# Nanobody replacements against a Thermotogota thiamine-binding protein

The target was a thiamine-binding protein domain-containing protein from Thermotogota.

Target sequence: MPKVTVSIKVIPAVEDGRLHEVIDRAIEKISSWGMKYEVGPSNTTVEGEFEEIMDRVKELVRYLEQFAKRFVLQLDIDYKVGGITIEEKVSKYR

Starting nanobody, numbered sequentially like the target: EVQLVESGGGLVQAGGSLRLSCVASGIILGSSNNAWYRQPPGNERDWVATINGDKTFYADSVKGRFTVSRDNAKNTLYLQMNSLEPEDTATYYCWDNRNDIWGQGTLVTVSS

Every structure and binding effect described here was computed, and none was measured.

## N34M

The binder's N34, in CDR1, had no steady contact with the target. The thing to know about N34M is that it left the predicted interaction about where it was. Methionine found no lasting partner either, which probably explains the indifference. The starting design remained the parent, the design to beat.

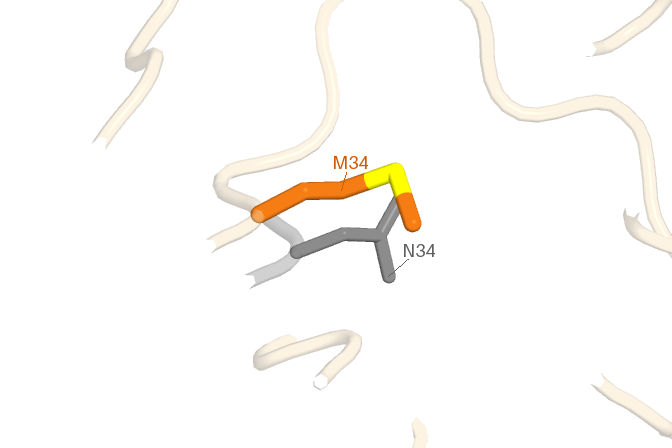
N34M, with the old side chain gray and the new one orange; target residues, otherwise blue, are too distant to be drawn. The close-ups each come from a single predicted structure, whose polar contacts are dashed; some don't hold up in repeat predictions, and the text doesn't count them.

## N97V

In CDR3, N97 lay against the target's Y37 and hydrogen-bonded to its backbone. The N97V change seemed to do little to predicted binding, and the parent stayed.

Valine gave up the hydrogen bond but touched the target's K36 as well as Y37. Elsewhere, the binder's N33 and W95 lost interactions with that tyrosine, and the binder's own Y37 lost its bond to the target's S32 backbone. The new nonpolar contact may have offset these losses.

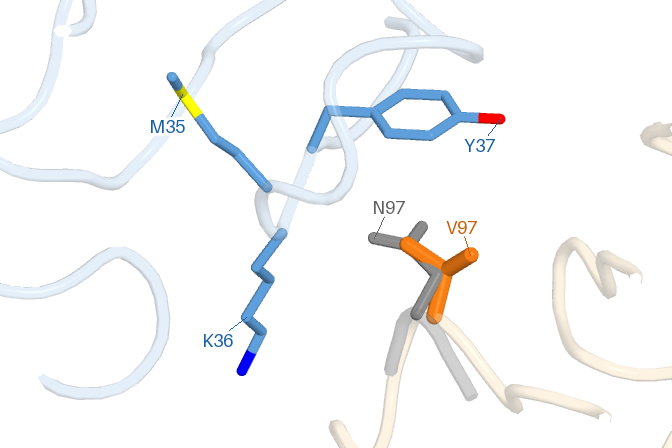
N97V beside the target's M35, K36 and Y37.

## N33P

The CDR1 residue N33 rested on the target's Y37 and formed a hydrogen bond with it. In simulations of the complex, the N33P variant was predicted to bind more favorably than the parent, and replaced it.

Proline kept the packing without the hydrogen bond, and the binder's N97 gained contact with the target's K36. Proline's compact ring often stacks well on aromatic side chains, and it may also have steadied the loop.

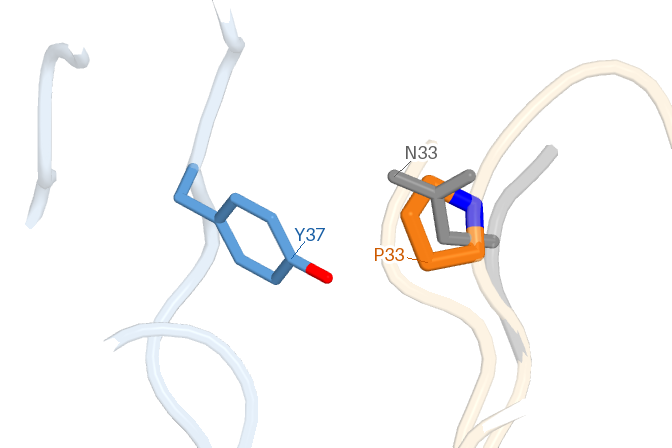
N33P next to the target's Y37.

## N52L

N52, in CDR2, made no sustained contact with the target. N52L greatly strengthened the predicted interaction and was carried forward.

Leucine reached the target's Y37, while the binder's T50 settled against the target's S31. The likely benefit was a hydrophobic side chain covering more of the tyrosine ring, where a polar one had contributed little.

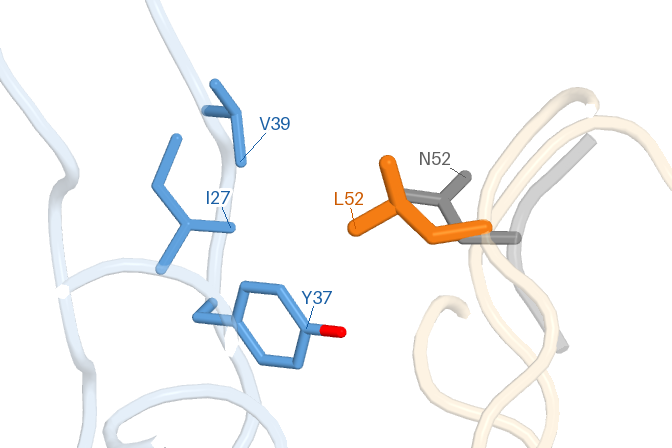
N52L among the target's I27, Y37 and V39.

## S31D + T56I

Neither the binder's S31 in CDR1 nor its T56 in CDR2 touched the target consistently. Together, S31D + T56I seemed to help predicted binding, and this variant became the parent.

Both new side chains also stayed off the target, but the binder's T50 gained a hydrogen bond to the target's S31. An indirect effect on loop shape is possible, though neither replacement can be credited alone.

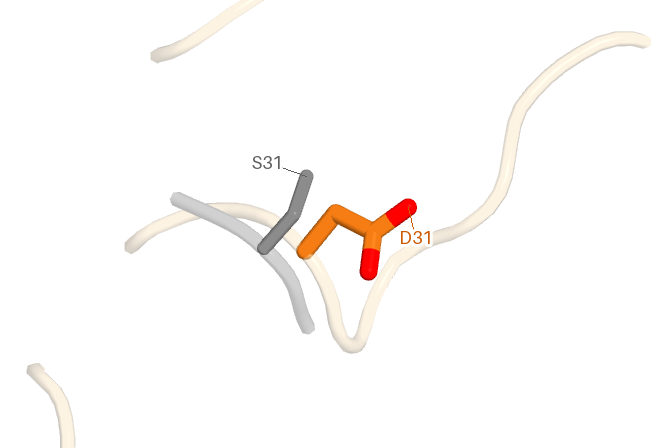
The binder's S31D, with no target residue near enough to be drawn.

## N97S

The parent's N97 still packed against the target's Y37 and bonded to its backbone. In simulations, the N97S variant was predicted to bind far less favorably, and it was dropped.

Serine preserved both kinds of interaction, so the contacts did not explain the loss. Since valine had been tolerated in an earlier parent, side-chain bulk may have mattered more here than the hydrogen bond.

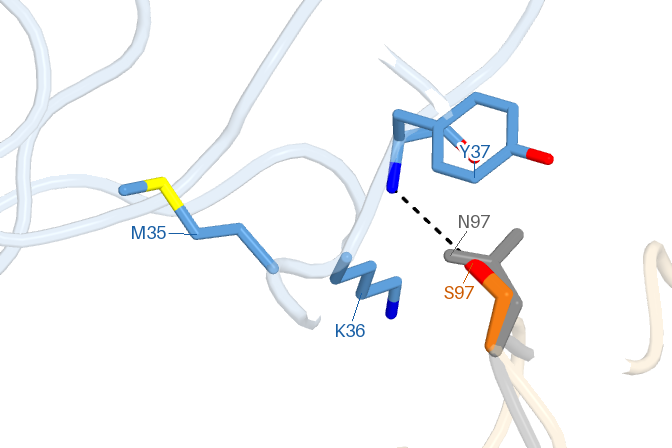
N97S alongside the target's M35, K36 and Y37.

## L52V + W95G

The binder's L52 sat on the target's Y37, and W95 in CDR3 spread across the target's G34, M35, K36 and Y37. The thing to know about L52V + W95G is that it sharply weakened the predicted interaction. The parent was kept.

Glycine held no steady contact, and valine touched the target's D24 instead of Y37. The pose shifted too, with the binder's Y37 moving its backbone hydrogen bond from the target's S32 to S31. Removing a broad aromatic surface was plausibly costly, but the two effects could not be separated.

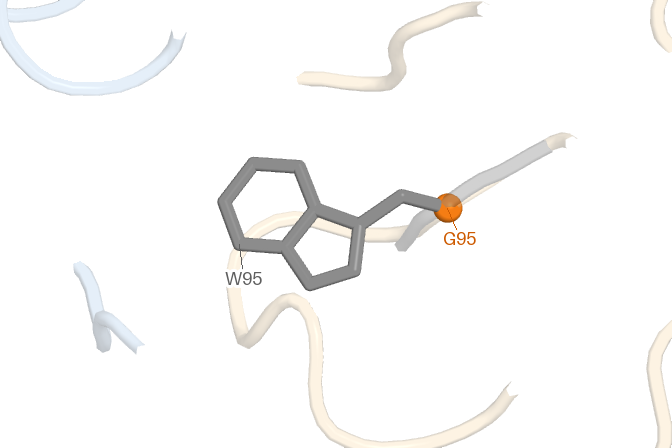
W95G, with the old binder laid onto the new pose and no target residue close enough to be drawn.

## F57A

F57, in CDR2, leaned on the target's E28. The F57A change seemed to hurt predicted binding badly and was not kept.

Alanine still touched E28, but the binder's T50 lost its packing and hydrogen bonds with the target's S31. The phenyl ring may have held CDR2 against the target's helix in a way a methyl group could not.

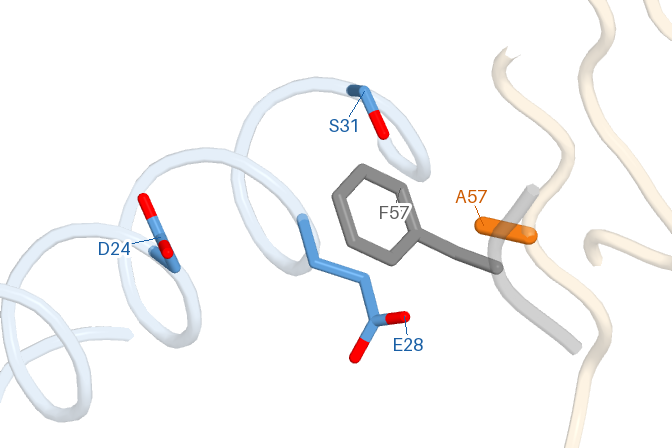
F57A facing the target's D24, E28 and S31.

## L52V + N97W

The binder's L52 and N97 both contacted the target's Y37, with N97 also bonding to its backbone. The L52V + N97W variant was computed to bind far less favorably than the parent and was set aside.

No reliable pose emerged, so the new contacts were unknown. Tryptophan may have been too bulky, or valine too short, but neither was tested alone.

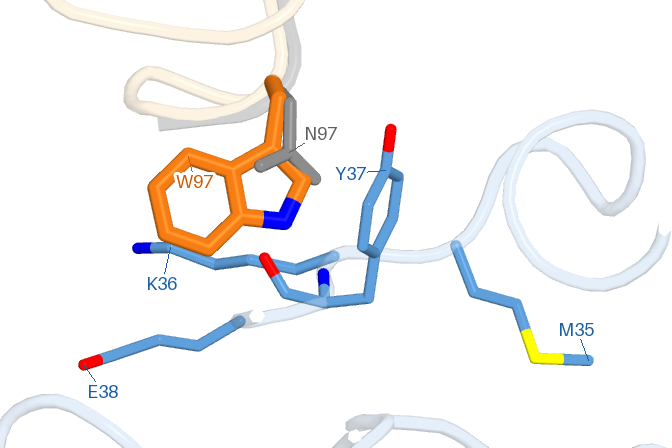
N97W near the target's M35, K36, Y37 and E38.

## P33F

The binder's P33 nestled against the target's Y37. P33F weakened the predicted interaction by a wide margin, so proline stayed.

Phenylalanine also packed on the tyrosine, leaving no obvious explanation in the contacts. Its large, rigid ring may have fitted the available space poorly.

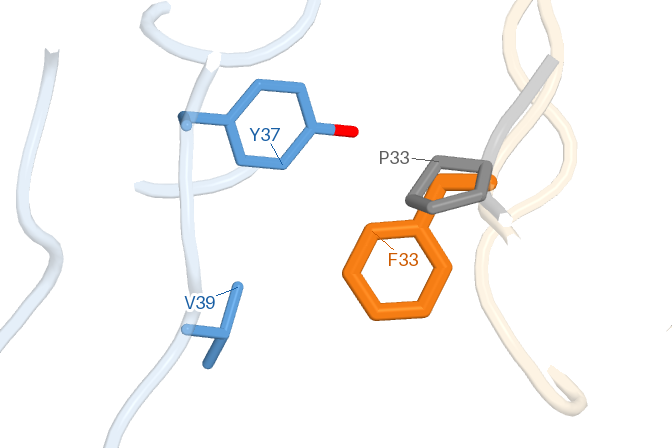
P33F with the target's Y37 and V39.

## F57L

The parent's F57 covered part of the target's E28. The F57L change seemed to hurt predicted binding, though less severely than alanine, and was discarded.

Leucine kept touching E28, and the binder's K55 gained a salt bridge to that glutamate. Yet the binder's T50 again came away from the target's S31. Leucine probably supplied only part of the ring's support.

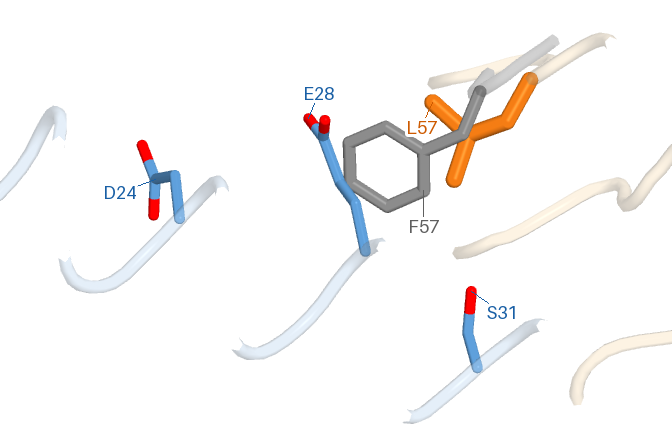
F57L opposite the target's D24, E28 and S31.

## T50L

T50, in CDR2, packed against the target's S31 and hydrogen-bonded to both its side chain and its backbone. In simulations, the T50L variant was predicted to bind much less favorably, leaving the parent in place.

The complex could not be modelled with confidence. Leucine is larger than threonine and lacks a hydroxyl, so it probably suited this close, polar contact poorly.

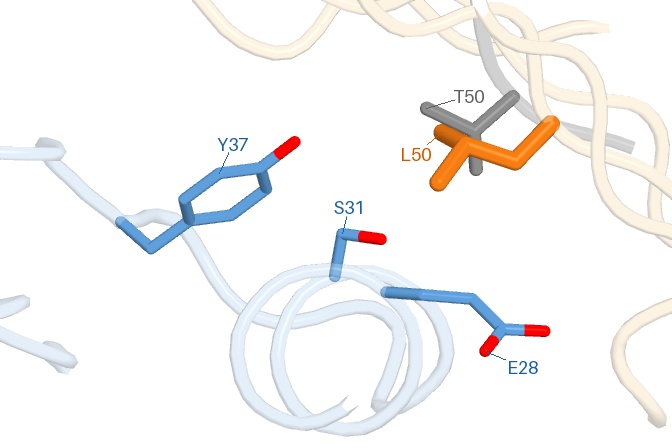
T50L near the target's E28, S31 and Y37.

## P33E + Y58F

The binder's P33 lay on the target's Y37, while Y58 in CDR2 only grazed the target's E28. The thing to know about P33E + Y58F is that it left the predicted interaction roughly unchanged. It was not carried forward.

Glutamate still packed on the tyrosine, and F58 remained marginal. Position 33 may accept a flexible side chain more readily than a bulky aromatic one, although opposing effects of the pair could have cancelled.

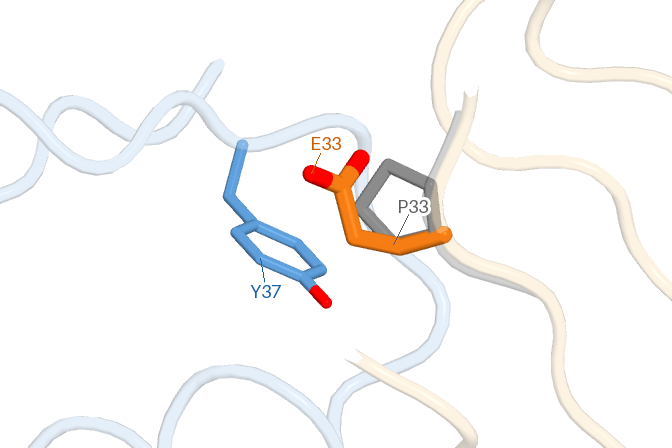
P33E beside the target's Y37.

## L52I + F57E

The binder's L52 and F57 rested on the target's Y37 and E28, respectively. The L52I + F57E change seemed to hurt predicted binding substantially, and the parent stood.

Isoleucine only brushed the tyrosine, E57 placed a negative charge beside the target's E28, and the binder's T50 lost its hold on the target's S31. Poorer packing and charge repulsion could both have contributed.

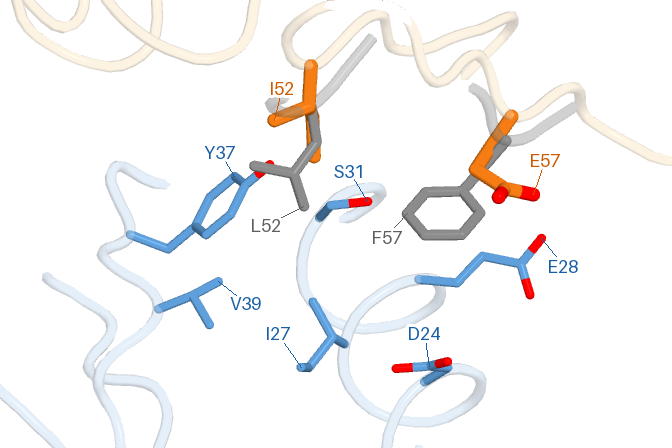
F57E and L52I amid the target's D24, I27, E28, S31, Y37 and V39.

## T50I

The parent's T50 met the target's S31 through packing and hydrogen bonds. The T50I variant was computed to bind far less favorably and was not adopted.

Isoleucine touched the target's S31 and S32, and the binder's L52 reached the target's V39, but the hydrogen bonds from position 50 were gone. Isoleucine shares threonine's branching, so this result, like T50L, suggested a need for the hydroxyl, the smaller size, or both.

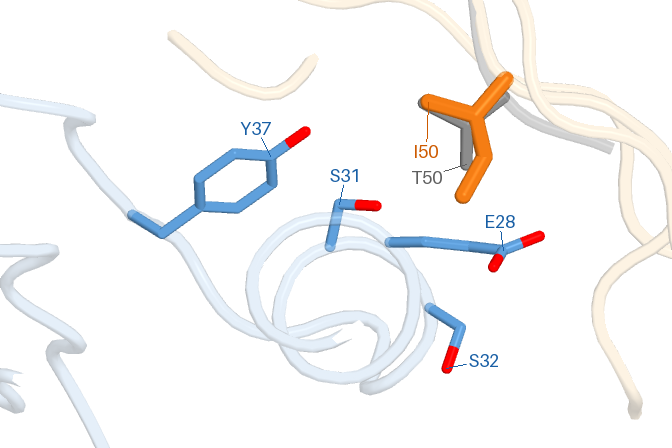
T50I against the target's E28, S31, S32 and Y37.

## F57I

The binder's F57 packed against the target's E28, near the salt bridge between the binder's K55 and the target's D24. F57I greatly weakened the predicted interaction, and phenylalanine was retained.

Isoleucine still touched E28, but K55 switched from D24 to E28, and T50 lost its packing and side-chain hydrogen bond with the target's S31. Every variant at position 57 disturbed that serine contact, suggesting that the ring helped position its neighbors.

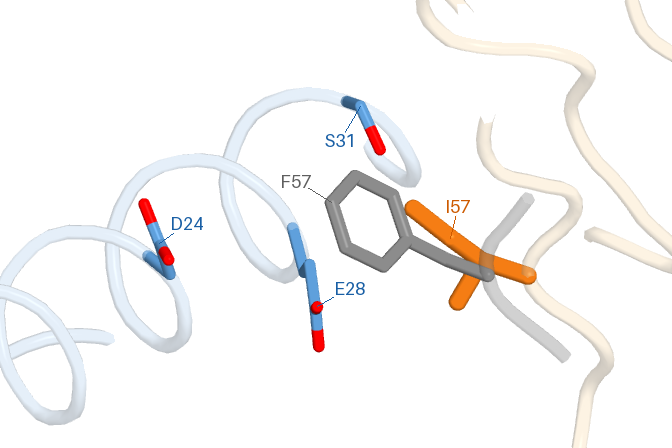
F57I near the target's D24, E28 and S31.

## The resulting design

The best design carried S31D + N33P + N52L + T56I. It was predicted to bind far more favorably than the start, with a confidently modelled interface.

Final sequence: EVQLVESGGGLVQAGGSLRLSCVASGIILGDSPNAWYRQPPGNERDWVATILGDKIFYADSVKGRFTVSRDNAKNTLYLQMNSLEPEDTATYYCWDNRNDIWGQGTLVTVSS

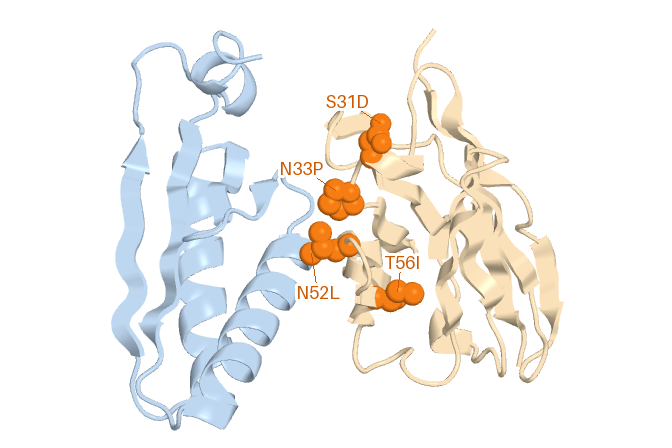
The final complex, with the target pale blue, the binder pale orange and the side chains that differ from the start as orange spheres.

## What this target wants

The predictions favored close packing around the target's Y37. On the binder, that meant leucine at 52, proline at 33, a medium-sized residue such as asparagine at 97, and tryptophan at 95 lying across the target's G34 to Y37. The case for W95 rested on its contacts and a paired replacement.

Along the target's helix, the predictions favored a small hydroxyl-bearing threonine at binder position 50 to bond with S31, and phenylalanine at 57 over E28. The binder's Y37, W47 and W102 met the target's S32 and G34, its R98 backbone bonded to K36, and its K55 and D100 formed salt bridges with D24 and K3. None of these six binder residues was varied, so their importance remained untested.

The predictions argued against larger hydrophobic residues at 50, smaller aliphatic ones at 57, phenylalanine at 33 and serine at 97. An acid at 57, tryptophan at 97, glycine at 95 and valine or isoleucine at 52 also looked unfavorable, though each appeared only alongside another replacement.